# Reshaping a nanobody against a ferric uptake regulation protein

An alanine on one helix marks this site on the ferric uptake regulation protein of Bacteroides sp. CAG:927. Its side chain is only a methyl group, and the starting nanobody's CDR2 gathers around it.

Target sequence: MHIINKHDRIISMLTAAGIRLSHQRMAILQYLLDHNTHPTVADIYDHLHPEFPTLSRTTVYNTLKLLVESGAVTQLDIDTESAHYDADLSPHAHFLCRCCRRVFDVPLPSHPLEVPQGFTTDSVSISYHGLCPSCAKDTLLN

Starting nanobody sequence: DVQLVESGGGLVQPGGSLRLSCAASESYLRNGMAAWYRQGPGEQRELVAVITKNGKTAYADSVKGRFTISRDNAKNMVYLLMSNLRPEDTAVYYCNRIIGDPWGQGTQVTVSS

Folding the sequences together gives this model.
């Protein structure tokens, strides 16, 4: 089955979200679609700025805000110090390392989560806090 | 498993109207951008209309002013109202998220005299 070209999809997403097309704004969304690293505004800015020297952090933030409002991207509230962004809307859980502040994808629990009868569930969000394997090793060595 | 079910297609005369419906399991459509696509005979699947989570819309030039995409988030439903239909609108119509892998069977729309 043929799938729509990713470039055309990016243009359609930005247009529907009311975002004026520009090379910078397309690159912001492209970055999110190409990377599953849950970047912050700073991460996206740092990656793109060498190619787009006139790009501002404000442009990144405002573009992401419109993308979140439109439902193209999810803002992850797992990290109280910085917002992280995720273009992967498939069901999965997230893990925040309190040391390195990286956010990792983790699988959903293998057992079904139970909700009392009579409730209608629209979405489930599962977030873990702790130490990633690398930081846990460093803690043990200290 | 996510299931997508398109319905409301059929045979219609030029100038006629149809309302397509899209149902999804597990609240699949509610939290993101949704879209209608179509695939004509021997053609690639093309984007027809997009609706954002907050109700903003965009349309392919070929259907602007004739088609209206809408959504009912409480029912996890997306709709396509097609007016002033033309033979060129003959296609299998599919709904999905703007980014999503599961596809339904689609619903056939045939515009013929």

Every structure and every effect on binding here is computed rather than measured. Numbering runs sequentially along each chain and follows no antibody scheme.

That alanine is target A16, and binder V50, T52 and A58 rest against it. In CDR1, M33 lies on target M13, A17, S70 and A72, while R30 forms a salt bridge with target D122. In CDR3, I98 and I99 cover target R9 and M13. Each round is compared with the baseline, the best design so far.

## CDR1 and the helix face

Round 1 combines G32F in CDR1 with V50W in CDR2, and the modelled interaction gets much weaker. In the baseline, G32 grazes target S70, G71 and L89, and V50 sits on target A16. The variant cannot be placed reliably, so its contacts are unknown. Crowding by either aromatic ring is plausible, and both substitutions are dropped.

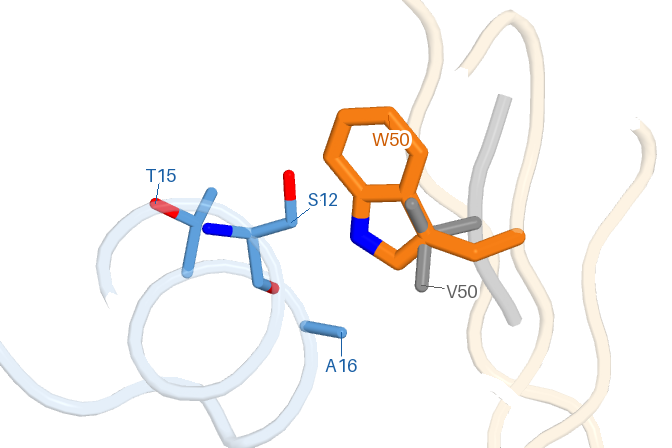
V50W beside target S12, T15 and A16, with the old side chain in gray, the new one in orange and target residues in blue. Each close-up shows one of several predicted models, with close polar atoms joined by dashes; the discussion ignores those that don't recur across predictions.

Round 2 makes G32H alone, giving what is expected to be a stronger binder. Histidine lies against target L89, which glycine hardly reached, so its ring probably supplies missing packing surface. Elsewhere, binder N54 and R45 gain hydrogen bonds to the backbones of target E69 and I3, respectively, while binder S27 loses its bond to target D122. G32H enters the baseline.

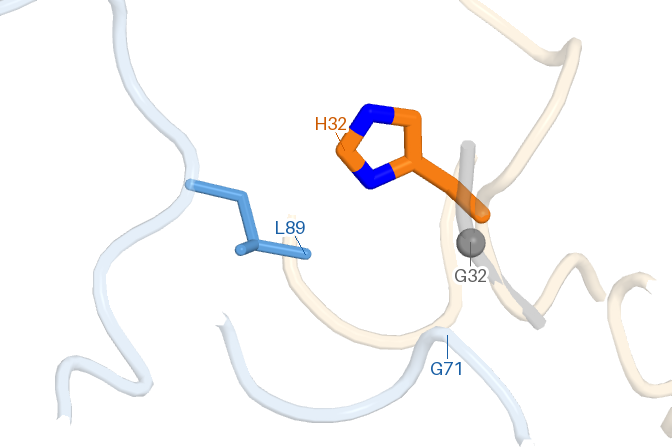
G32H with target G71 and L89.

## CDR3 near target R9 and L89

With R97Y and I98E in round 3, the modelled interaction becomes far weaker. Binder R97 rested on target L89, whereas tyrosine finds no lasting partner. Binder I98 lay against target R9 and M13; glutamate keeps the M13 contact but trades packing on R9 for a hydrogen bond involving backbone. Lost packing or a charge beside nonpolar surface could be responsible, and neither substitution is kept.

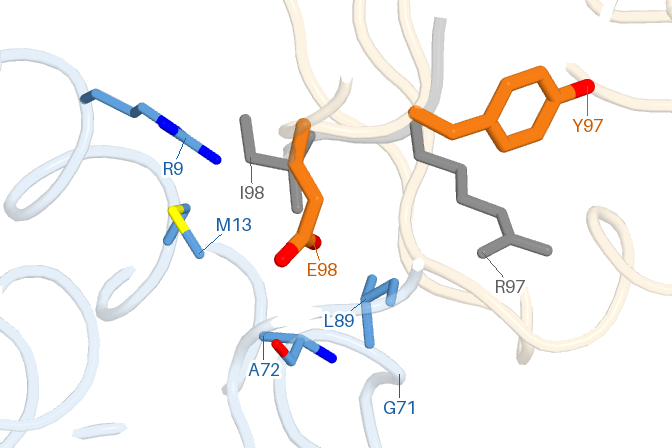
R97Y and I98E among target R9, M13, G71, A72 and L89.

## CDR2 between target A16 and S70, with neighboring CDR1

Round 4 pairs T52K with K56L in CDR2. This variant is expected to be a much weaker binder. In the baseline, T52 fits between target A16 and S70, while K56 only brushes A16. No dependable arrangement emerges afterward. Lysine may be too long for position 52, although the pairing leaves the cause open. The baseline stands.

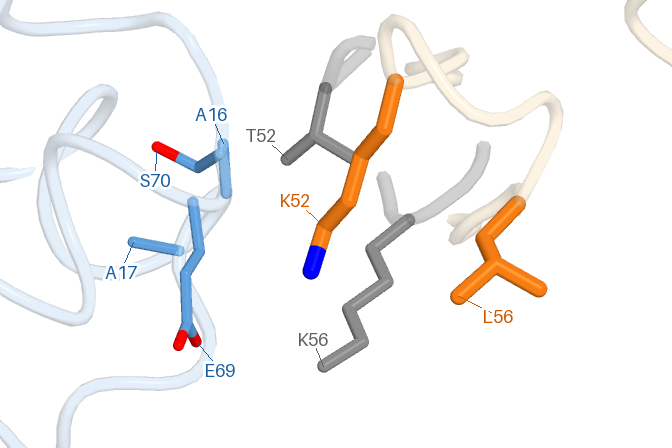
T52K and K56L near target A16, A17, E69 and S70.

Round 5 tests K56R, and the modelled interaction is essentially unchanged. Arginine retains the positive charge and turns a glancing contact into a hydrogen bond with the backbone of target A16. Such a bond must compete with water, which may explain why it adds so little. The substitution is not adopted.

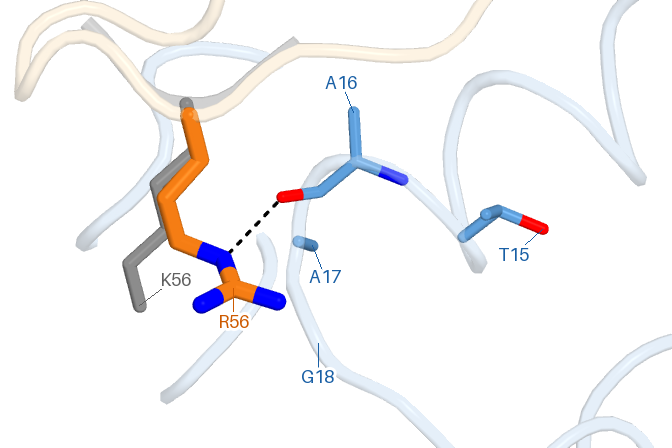
K56R alongside target T15, A16, A17 and G18.

In round 6, N54Y in CDR2 makes the modelled interaction much weaker. Asparagine donated a hydrogen bond to the backbone of target E69, and the tyrosine variant has no trustworthy bound position. The effect belongs to this substitution, but this round cannot separate the loss of the amide from the arrival of a large, rigid ring. N54 stays.

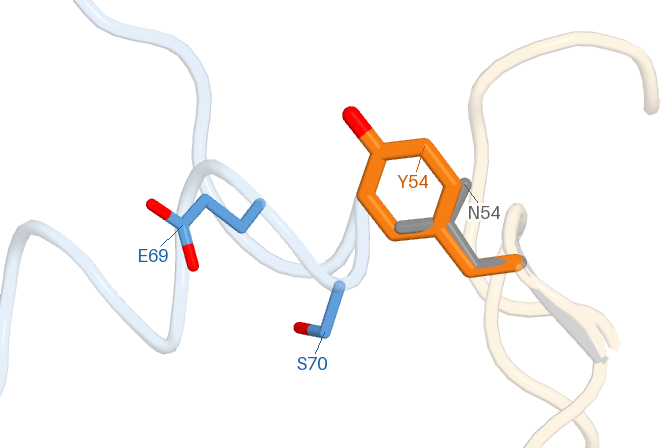
N54Y, laid onto the earlier design's pose, with target E69 and S70.

Round 7 introduces S27T in CDR1 and K53V in CDR2, and a far weaker binder is expected. Binder S27 only skimmed target T121 and D122. Binder K53 lay along target E69, S70 and G71, with a main-chain hydrogen bond to S70. The new contacts cannot be read because the variant's placement is uncertain. Short, branched valine might disturb that fit, but S27T cannot be cleared. Both are discarded.

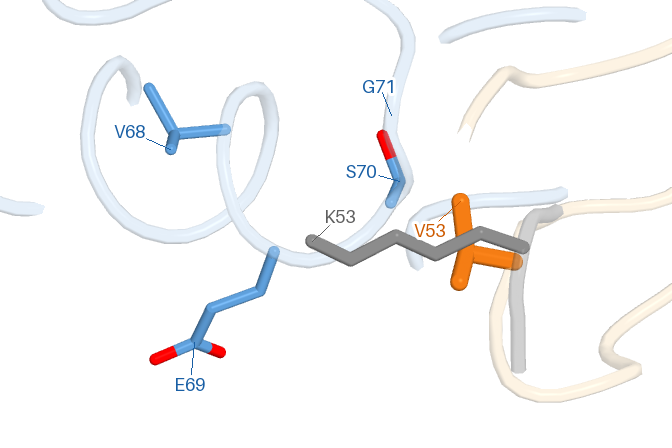
K53V, superimposed on the earlier design's pose, beside target V68, E69, S70 and G71.

Round 8 brings N31S in CDR1 together with A58H in CDR2, and the modelled interaction weakens sharply. Binder N31 had slight contact with target G71 and D122, whereas A58 sat against target T15 and A16. The variant yields no convincing complex. A histidine ring may not fit so near the helix, though neither substitution is tested alone. The baseline is retained.

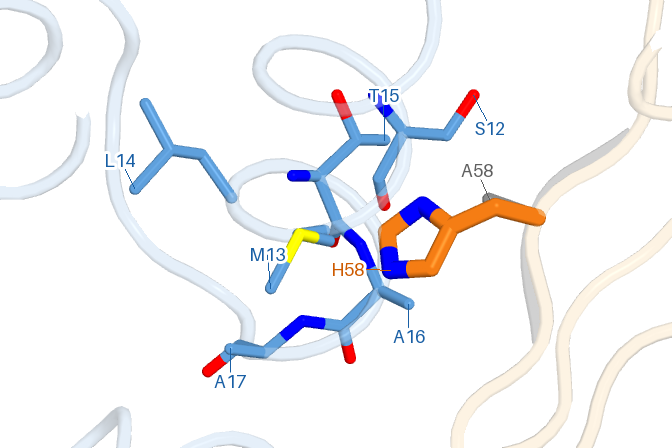
A58H, overlaid on the earlier design's pose, against target residues S12 through A17.

Round 9 combines T52S with K56R, and the result is expected to be a stronger binder. Serine, a methyl group smaller than threonine, keeps the contact with target S70 and releases A16. Binder R56 now lies on target A16 and G18, and binder M33 gains contact with A16 and A17. Binder A58 leaves target A16, and binder R45 loses its bond to target I3.

Because K56R alone made no clear difference, the gain points to T52S, by itself or in cooperation with arginine. A smaller residue at 52 may let its neighbors settle onto the helix. Both substitutions join the baseline.

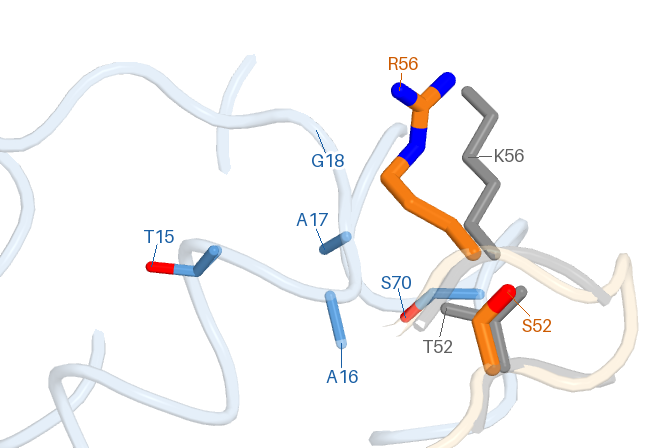
T52S and K56R with target T15, A16, A17, G18 and S70.

Round 10 applies S52T and K53R, and the modelled interaction gets weaker. Threonine touches target A16 again, while binder M33 loses A16 and A17. Arginine at 53 keeps the main-chain bond to target S70 and bonds to the backbones of V68 and E69, but gives up lysine's packing. The reversal at M33 fits a preference for serine at 52, although K53R may contribute. Neither is carried forward.

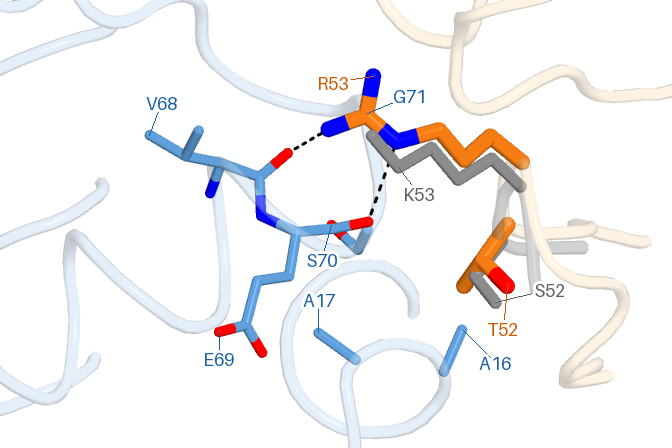
S52T and K53R near target A16, A17, V68, E69, S70 and G71.

## The loop around target A87 and the CDR2 edge

After R56I in CDR2 and I99F in CDR3, round 11 leaves the modelled interaction about as strong as before. Isoleucine at 56 holds target A16 but loses G18. Binder I99 touched target L33; phenylalanine also reaches R9, A87 and D88 and forms a main-chain bond with L89. Meanwhile, framework contacts with target H2, I3 and I4 are lost. Gains and losses may cancel, and the baseline remains as it is.

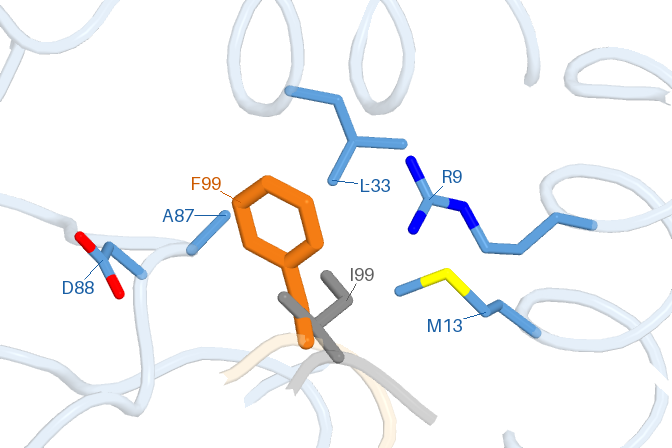
I99F among target R9, M13, L33, A87 and D88.

Round 12 makes N54L in CDR2 and I99T in CDR3, and the modelled interaction gets stronger. Leucine gives up the hydrogen bond to target E69 and scarcely meets that residue. Threonine exchanges packing on target L33 for hydrogen bonds to the backbones of A87 and L89. Binder Y28, L47 and D101 also gain contacts with target P91, R9 and S90, respectively.

A small hydroxyl-bearing side chain seems well suited to this loop's backbone, although T99 cannot take sole credit. The result also suggests that tyrosine's trouble at 54 came from its size or shape more than from the missing bond. Both substitutions enter the baseline.

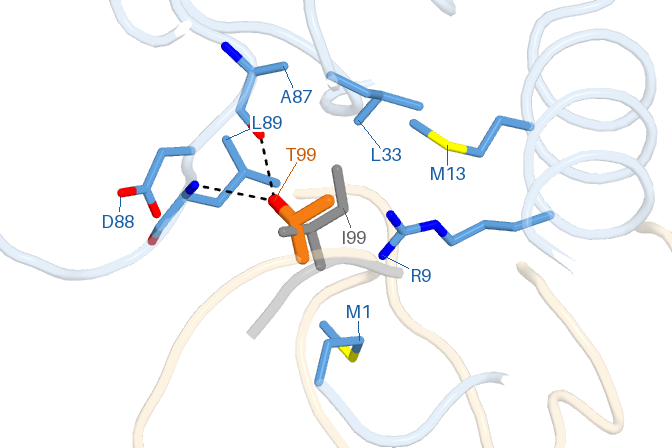
I99T with nearby target residues, including L33, A87, D88 and L89.

## The helix face and target D122

Round 13 tries S52L in CDR2, which is expected to give a much weaker binder. Serine touched target S70, whereas leucine presses on A16 and A17, and the nanobody shifts. Despite some new contacts, binder M33 loses target A16, Y28 loses target P91, and the salt bridge from R30 to target D122 breaks. The likeliest reading is that position 52 has little spare room, consistent with the lysine and threonine variants. Serine stays.

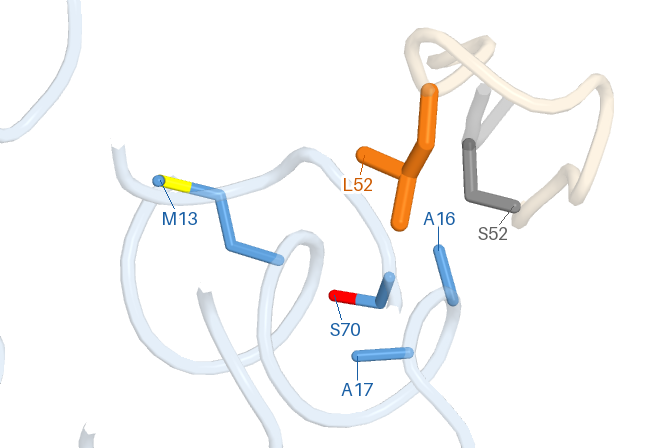
S52L beside target M13, A16, A17 and S70.

Round 14 pairs R30I in CDR1 with R56K in CDR2, and predicted binding holds level. Isoleucine removes the salt bridge and hardly reaches target D122, though binder S27 now rests on that residue. Lysine covers target A16 and G18 as arginine did. The salt bridge therefore appears dispensable in this setting, but the pair is not adopted.

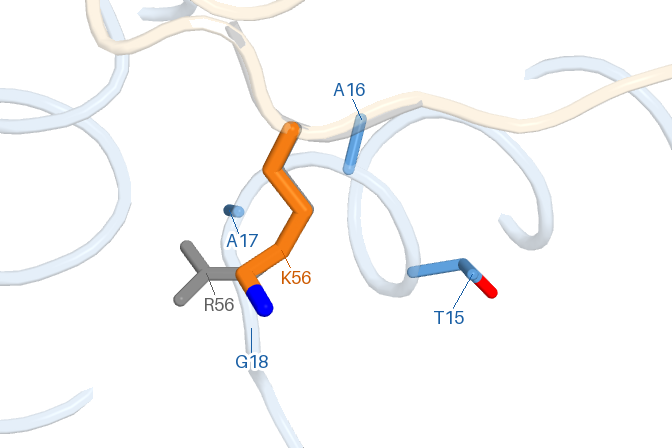
R56K alongside target T15, A16, A17 and G18.

In round 15, A58S in CDR2 produces no appreciable change in the modelled interaction. Both side chains sit against target S12 and T15, and binder R45 gains contact with target I3. Serine is apparently small enough to fit, but its hydroxyl adds no hydrogen bond to the target. Alanine remains.

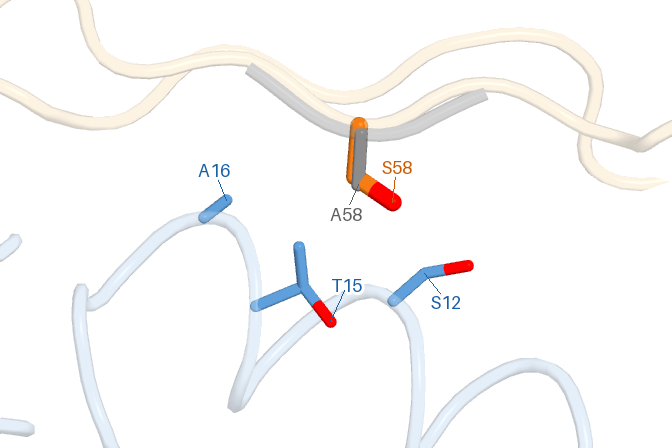
A58S against target S12, T15 and A16.

## The interface as a whole

The best design is the baseline set in round 12, carrying G32H, T52S, N54L, K56R and I99T. It is expected to be a much stronger binder than the starting nanobody, and its interface is modelled with confidence.

Final nanobody sequence: DVQLVESGGGLVQPGGSLRLSCAASESYLRNHMAAWYRQGPGEQRELVAVISKLGRTAYADSVKGRFTISRDNAKNMVYLLMSNLRPEDTAVYYCNRITGDPWGQGTQVTVSS

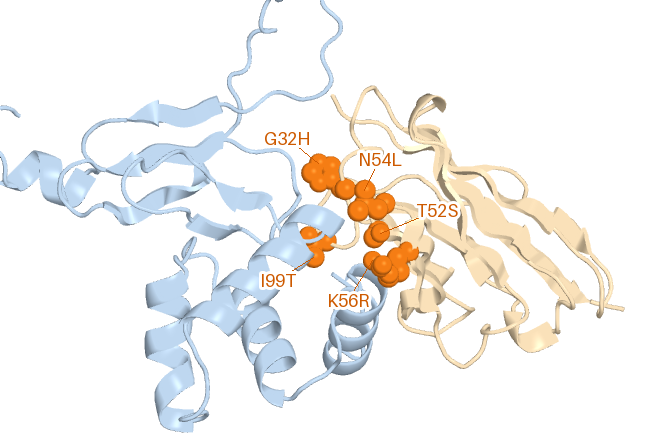
The whole final complex, with the target in pale blue, the binder in pale orange and side chains that differ from the start as orange spheres.

Along the target helix from R9 to A17, the predictions favor a close, largely nonpolar cover from binder M33, L47, V50, A58 and I98. They favor a very small residue at binder position 52, preferably serine, and accept alanine or serine at 58 and arginine or lysine at 56. Binder K53 is best retained, with its packing and main-chain bond to target S70.

At the target loop from A87 to P91, the favored design places binder H32 and R97 against L89 and offers the backbone a small polar partner in T99. That threonine's benefit is seen only together with leucine at 54.

The predictions argue most directly against leucine at 52 and tyrosine at 54. Paired substitutions also suggest caution with large rings at 50 or 58, valine at 53, and replacing R97 and I98 together. Overall, they favor side chains that fit the available space, since an added hydrogen bond or a larger contact patch does not reliably strengthen the modelled interaction.